A histidine sat among the strands of the binding site, with an arginine and a greasy patch of isoleucines for neighbors. It belonged to our target, membrane-anchored ubiquitin-fold protein 2 from Arabidopsis thaliana.

Here was the target: MAEVKDQLEIKFRLNDGSDIGPKLFPDATTVATLKETVVAQWPRDKENGPKTVKDVKLISAGRILENNKTVGDCRSPVGNFSGAVTTMHVIIQHQVTEKEKKKKKPKGDLKQNKCVCLCFGARC

And here was the starting design, a 78-residue minibinder: EEMMVAMITLSLQRVVDTGSEMAYRRFRRIALRLKGRSRRIRWLANRLRRLIDRYRRTGRAGYFYRRYTMIIMELNAQ

This is the structural model for those sequences.
Amino acid sequence: MAEVKDQLEIKFRLNDGSDIGPKLFPDATTVATLKETVVAQWPRDKENGPKTVKDVKLISAGRILENNKTVGDCRSPVGNFSGAVTTMHVIIQHQVTEKEKKKKKPKGDLKQNKCVCLCFGARC
Amino acid sequence: EEMMVAMITLSLQRVVDTGSEMAYRRFRRIALRLKGRSRRIRWLANRLRRLIDRYRRTGRAGYFYRRYTMIIMELNAQ
């Protein structure tokens, strides 16, 4: 039986070098679910944690992972560095708040003069 | 090219995880072998070599990971 091959042990490496996990995830688990786990298990003693999945990006083997891919889709193409644990690097990019948008975009009659609201280069 | 990116980045990760001179030598060998394959791979190998050399000297994990993620984001934007 191939029960070990249908799961991947993943730890999430934070920008200070600490980890969340490791934890086992079935191959069918989506990247979006991995990001939810990062949000849910963010250490309470650390500041600037993600609020939602949209704040999180995951990097594995030099690739930024797409939400609709699965753990199985993200398995390493090279296995000769195999430890049992896969490390994914976490990027936290907070979304622009509604208050910042309102301050930057004058209220009222600027329907014709919109799009001075540059999203500050942040898209993901 | 995706396999080459994976080889370089995973070998670097092992250097960080183990602190091993053997892992570092392996990373350097892989990076050197693959530099000639493309401009994109050469760029990556050079940036990561400089980054790991700084990390091994300073031990500053926060700086390492901030720069690492920026390098990977730039790589994926090319």

That histidine, target His89, met both the first and fourth helices of the binder. The first also made salt bridges to target Arg13 and Arg63, while the fourth covered target Ile59, Ile64 and Ile91. Every structure and binding outcome here was computed rather than measured.

## Mutant 1

When binder glycine 62 went to leucine and methionine 73 to tyrosine, binding was predicted to strengthen slightly. Leu62 rested against target Asn15, which glycine had only grazed. Tyr73 kept methionine's contact with target Ile91, reached Ile64 and hydrogen-bonded to Gln93. Either larger side chain might have helped, and both were carried forward.

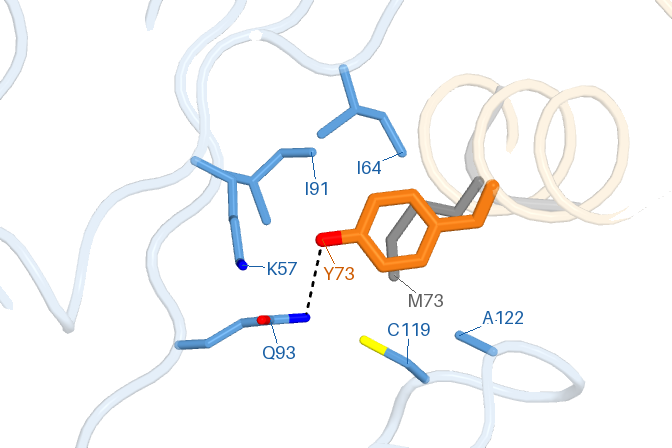
Binder methionine 73 to tyrosine near target Ile64, Ile91 and Gln93, with the old side chain gray, the new one orange and target residues blue. Here and below, any dashes link polar atoms that lie close in one sampled model; the discussion ignores those that don't recur across predictions.

## Mutant 2

With glutamine 13 to glutamate, alanine 61 to lysine and tyrosine 73 back to methionine, estimated affinity was higher than that of the best design so far. Binder Glu13 kept the hydrogen bond to target His89 and leaned on that residue instead of Thr87. Lys61 reached target Gly17, and Met73 traded the bond to target Gln93 for contact with Lys57. No substitution could be credited alone, and all three stayed.

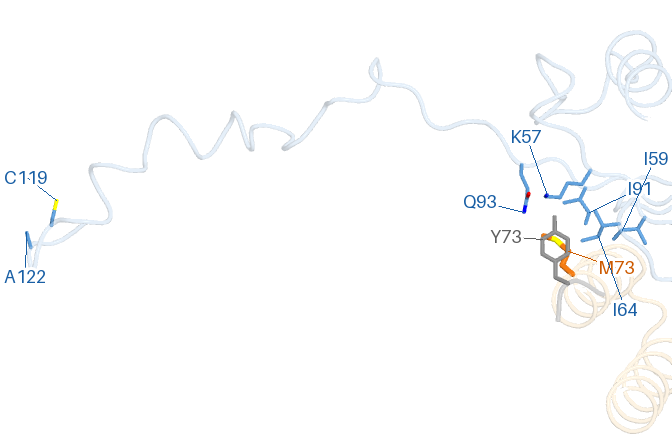
Binder tyrosine 73 to methionine among target Lys57, Ile64, Ile91 and Gln93.

## Mutant 3

Introduced together, threonine 9 to phenylalanine and arginine 26 to phenylalanine severely impaired predicted binding. Binder Phe9 touched target Ala61 as well as Gly62, but binder Val5 lost its hold there, perhaps displaced by the ring. Binder Arg26 had lain against target Phe81, and its replacement did not. The pair was discarded.

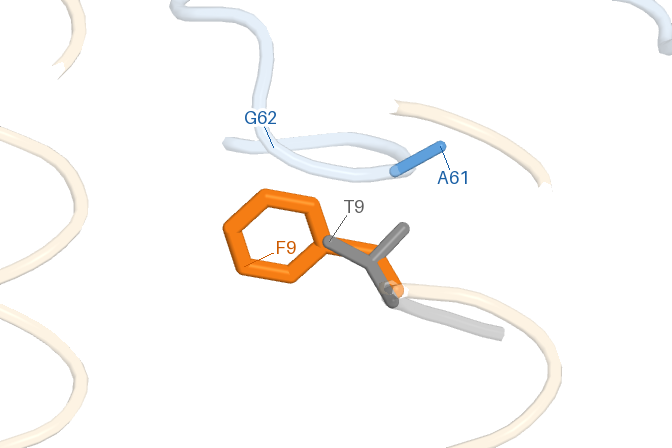
Binder threonine 9 to phenylalanine beside target Ala61 and Gly62.

## Mutant 4

Glutamate 2 to valine, serine 11 to methionine and lysine 61 to arginine appeared to impair modelled binding. Valine gave up the salt bridge to target Arg63. Binder Arg61 hydrogen-bonded to the backbone of target Gly17, but brought its positive charge near target Arg13. Met11 kept serine's contact with target Phe81, though other binder residues lost theirs. Poorer charge pairing was a plausible cause, and nothing was kept.

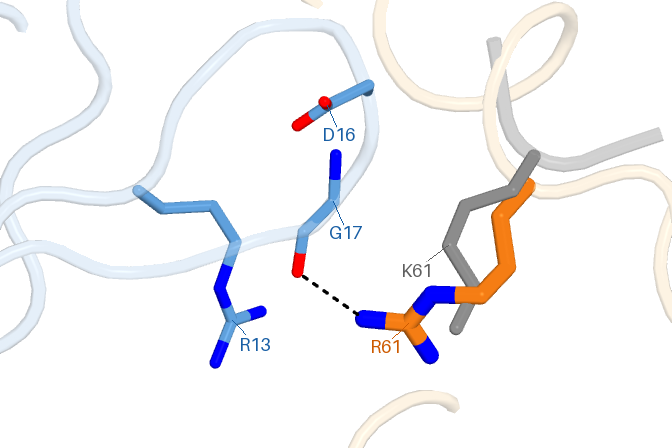
Binder lysine 61 to arginine near target Arg13, Asp16 and Gly17.

## Mutant 5

Here's what glutamate 2 to isoleucine, lysine 61 to tyrosine and asparagine 76 to tryptophan did: they sharply lowered predicted affinity. The salt bridge to target Arg63 vanished again, and Tyr61 only brushed target Gly17. Trp76 merely reproduced asparagine's contacts with target Gly62 and Ile64, while the first helix lost contacts with target Val78 and Phe81. All three were dropped.

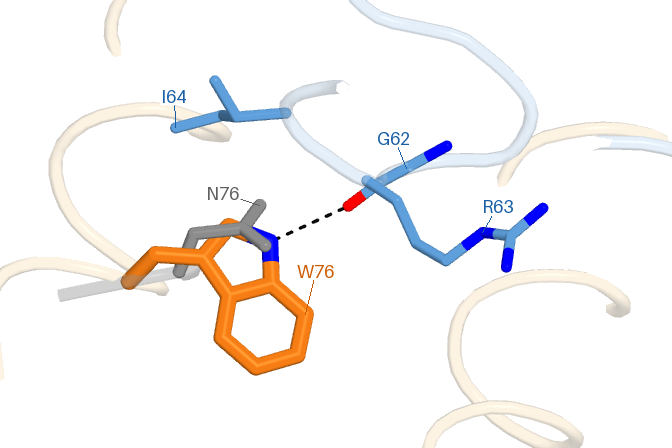
Binder asparagine 76 to tryptophan beside target Gly62, Arg63 and Ile64.

## Mutant 6

When valine 15 went to alanine, aspartate 17 to glutamate and leucine 62 back to glycine, binding was expected to strengthen slightly. Binder Glu17 preserved the salt bridge to target Arg13, position 15 remained off the interface, and binder Gly62 mostly released target Asn15 and Asp16. The contacts didn't explain the gain, though glutamate's longer reach may have suited the bridge. This became the best design so far.

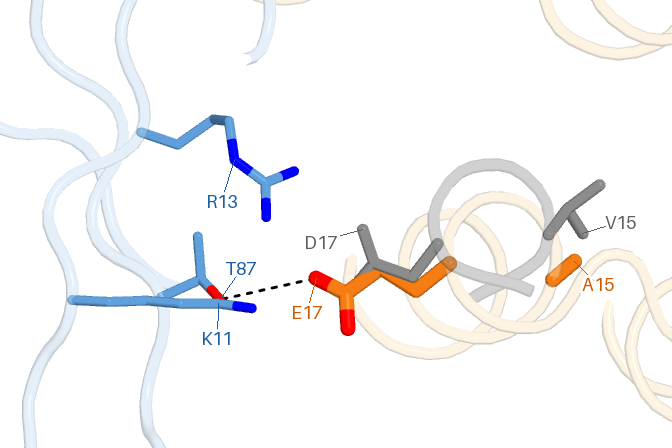
Binder aspartate 17 to glutamate and valine 15 to alanine, with target Lys11, Arg13 and Thr87.

## Mutant 7

For glutamate 2 to tyrosine, serine 11 to lysine and tyrosine 65 to tryptophan, estimated affinity fell below that of the best design so far. Tyr2 couldn't form the salt bridge to target Arg63, and binder Lys11 left target Phe81. Trp65 still lay against target Arg13 and His89, but lost tyrosine's hydrogen bond to Arg13 and its contacts with Asn15 and Gly17. Any of these losses could have mattered, and the mutant was set aside.

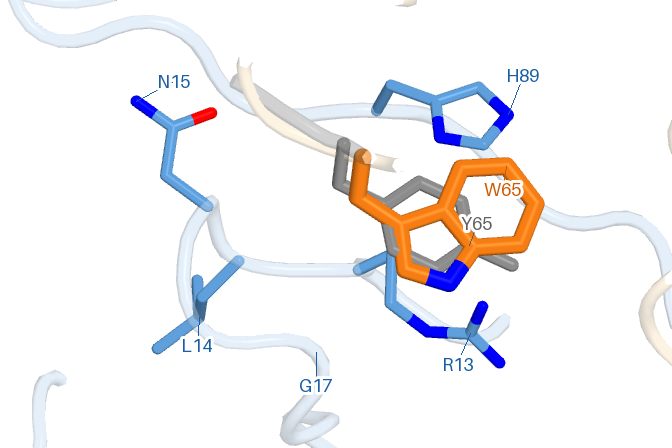
Binder tyrosine 65 to tryptophan among target Arg13, Asn15, Gly17 and His89.

## Mutant 8

Placed in this binder, arginine 14 to phenylalanine, isoleucine 72 to leucine and methionine 73 to phenylalanine weakened computed binding. Yet Phe14 settled against target Phe81 and Ser82, Leu72 kept isoleucine's partners, and Phe73 added target Gln93. Elsewhere, binder Ile30 lost target Phe81 and binder Thr69 lost target Ile59, so the new shapes may have disturbed the existing fit. None was retained.

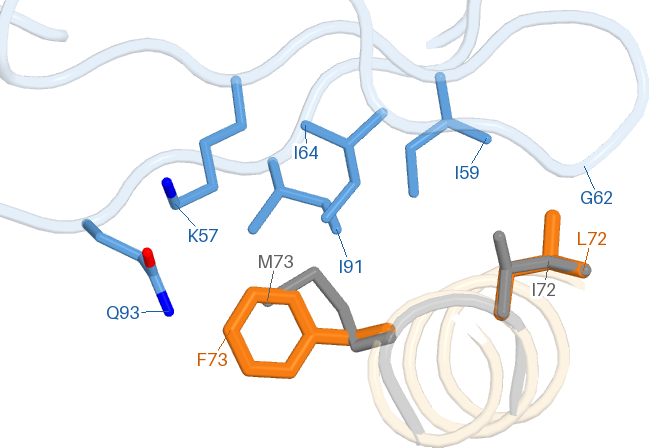
Binder methionine 73 to phenylalanine and isoleucine 72 to leucine near target Ile59, Ile64, Ile91 and Gln93.

## Mutant 9

Leucine 44 to phenylalanine, arginine 60 to leucine and lysine 61 to glutamate appeared to reduce predicted binding. Binder positions 44 and 60 had no lasting target partner before or after, so any effect was presumably indirect. Glu61 loosened lysine's contact with target Gly17, possibly repelled by neighboring Asp16. Binder Ser11 and Ile30 also slipped off target Phe81, and the mutant went no further.

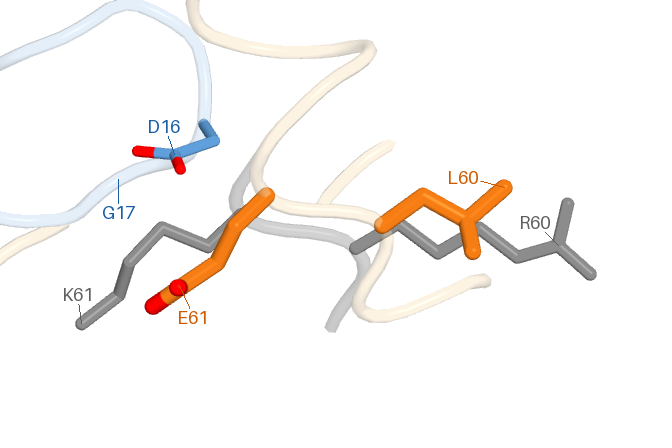
Binder lysine 61 to glutamate and arginine 60 to leucine, with target Asp16 and Gly17.

## Mutant 10

Here's what serine 11 to threonine, arginine 14 to glutamate and arginine 25 to glutamine did: they left predicted affinity about the same. Thr11, a small hydroxyl-bearing residue like serine, stayed on target Phe81. Binder Glu14 gained contact with that ring as Ile30 lost it, perhaps an even trade, and position 25 remained outside the interface. The substitutions weren't adopted.

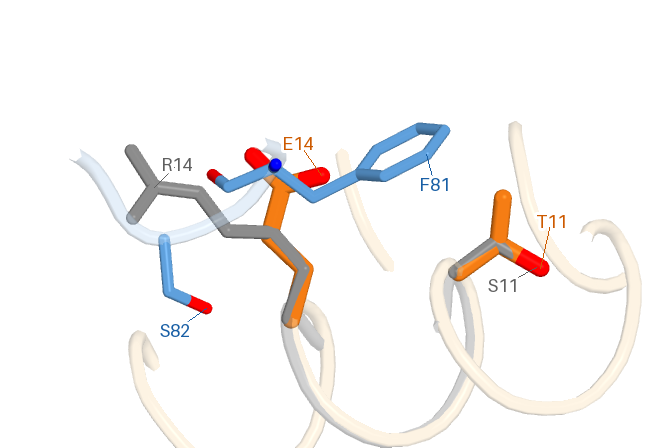
Binder arginine 14 to glutamate and serine 11 to threonine beside target Phe81 and Ser82.

## Mutant 11

When valine 5 went to phenylalanine, glycine 62 to serine and arginine 66 to glutamine, binding was expected to remain roughly unchanged. Ser62 gained a hydrogen bond to the backbone of target Asp16, and Gln66 stayed on target Asn15. But Phe5 lost valine's contact with target Gly62, and binder Glu17 lost its salt bridge. Gains and losses may have cancelled, and the best design so far stood.

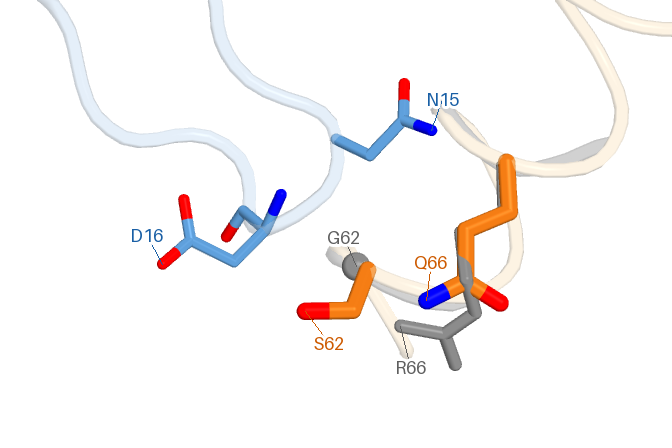
Binder glycine 62 to serine and arginine 66 to glutamine near target Asn15 and Asp16.

## Mutant 12

The mutant combining glycine 62 to tyrosine with tyrosine 65 to tryptophan had lower estimated affinity than the best design so far. Tyr62 spread over target Asn15, Asp16 and Phe120, but Trp65 kept only target His89. Tryptophan had again lost the hydrogen bond to target Arg13, a suggestive pattern, although it was never tested alone. Neither substitution stayed.

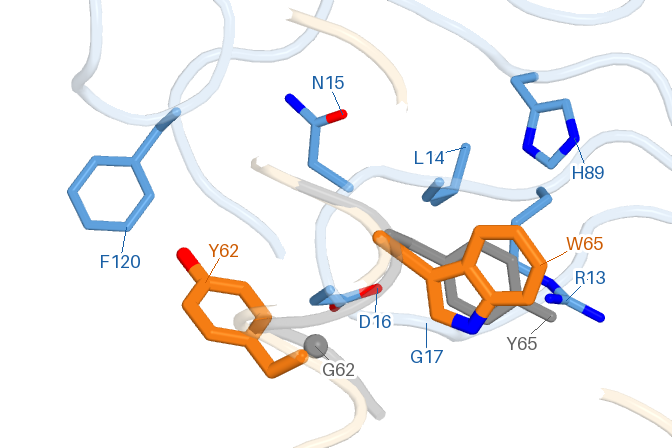
Binder tyrosine 65 to tryptophan and glycine 62 to tyrosine among target Arg13, Asn15, Asp16, His89 and Phe120.

## Mutant 13

Once introduced, leucine 10 to tyrosine and tyrosine 65 to histidine greatly impaired modelled binding. Tyr10 stayed on target Phe81 but exchanged Ala61 for Ser76 and Val78. His65 hydrogen-bonded to the target backbone at Arg13 and Val90. Meanwhile, binder Glu13 lost target His89, and binder Lys61 came near the like charge of target Arg13. Those costs may have outweighed the new bonds, and both substitutions were dropped.

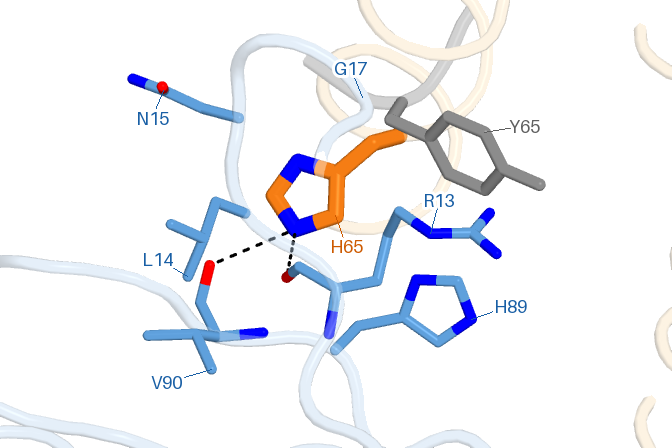
Binder tyrosine 65 to histidine near target Arg13, Asn15, His89 and Val90.

## Mutant 14

Alanine 6 to tryptophan, serine 11 to aspartate and arginine 26 to asparagine appeared to weaken predicted binding substantially. Trp6 reached well beyond alanine, to target Arg63, Arg75, Ser76 and Pro77. However, binder Asp11 only skimmed target Phe81, and binder positions 26 and 30 let go of it. Uncovering that ring and placing a carboxylate nearby may have been costly. This mutant was also left behind.

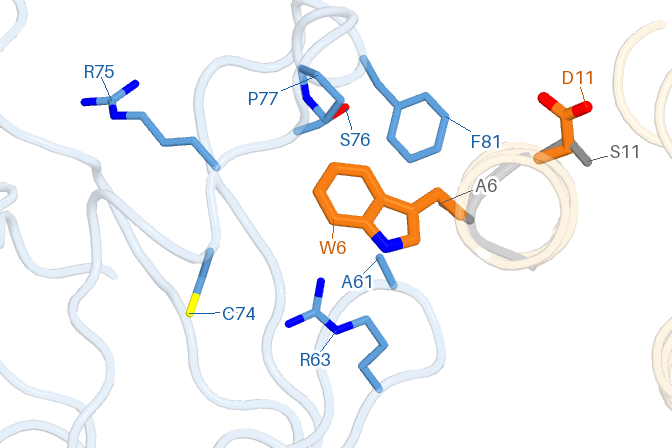
Binder alanine 6 to tryptophan and serine 11 to aspartate, with target Arg63, Arg75, Pro77 and Phe81.

## The overall best

The best design was mutant 6, with far better predicted binding than the start. Its net substitutions were glutamine 13 to glutamate, valine 15 to alanine, aspartate 17 to glutamate and alanine 61 to lysine, and its interface was modelled with confidence.

Its sequence was: EEMMVAMITLSLERAVETGSEMAYRRFRRIALRLKGRSRRIRWLANRLRRLIDRYRRTGRKGYFYRRYTMIIMELNAQ

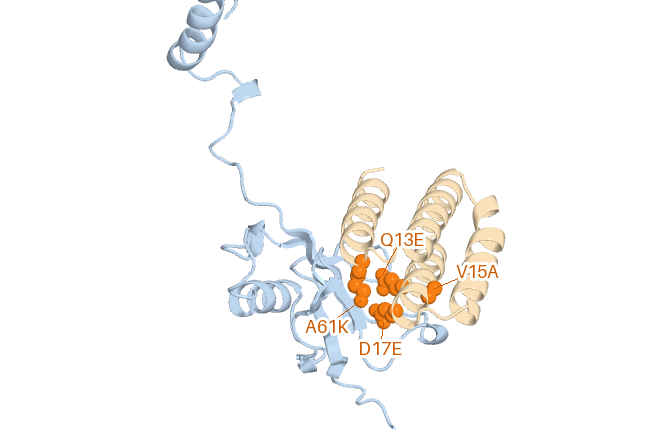
The final complex, with the target pale blue, the binder pale orange and side chains differing from the start as orange spheres.

So what did this target want? The predictions favored glutamates at binder positions 2, 13 and 17, facing target Arg63, His89 and Arg13, respectively. They favored tyrosine at binder position 65, spanning target Arg13 and His89, and lysine at 61 against target Gly17. Binder Thr69, Ile72 and Met73 covered the target's isoleucines with moderately sized side chains, while binder Asn76 bonded to the backbone of target Gly62. Binder Leu10, Arg26, Ile30 and a small, neutral residue at 11 surrounded target Phe81.

Because substitutions always came in groups, the warnings remained inferences. The predictions disfavored designs that removed the acid at binder position 2, replaced binder Tyr65, brought positive charge near target Arg13 or stripped several partners from target Phe81. Added aromatic bulk often made new contacts, but seldom came with better predicted binding.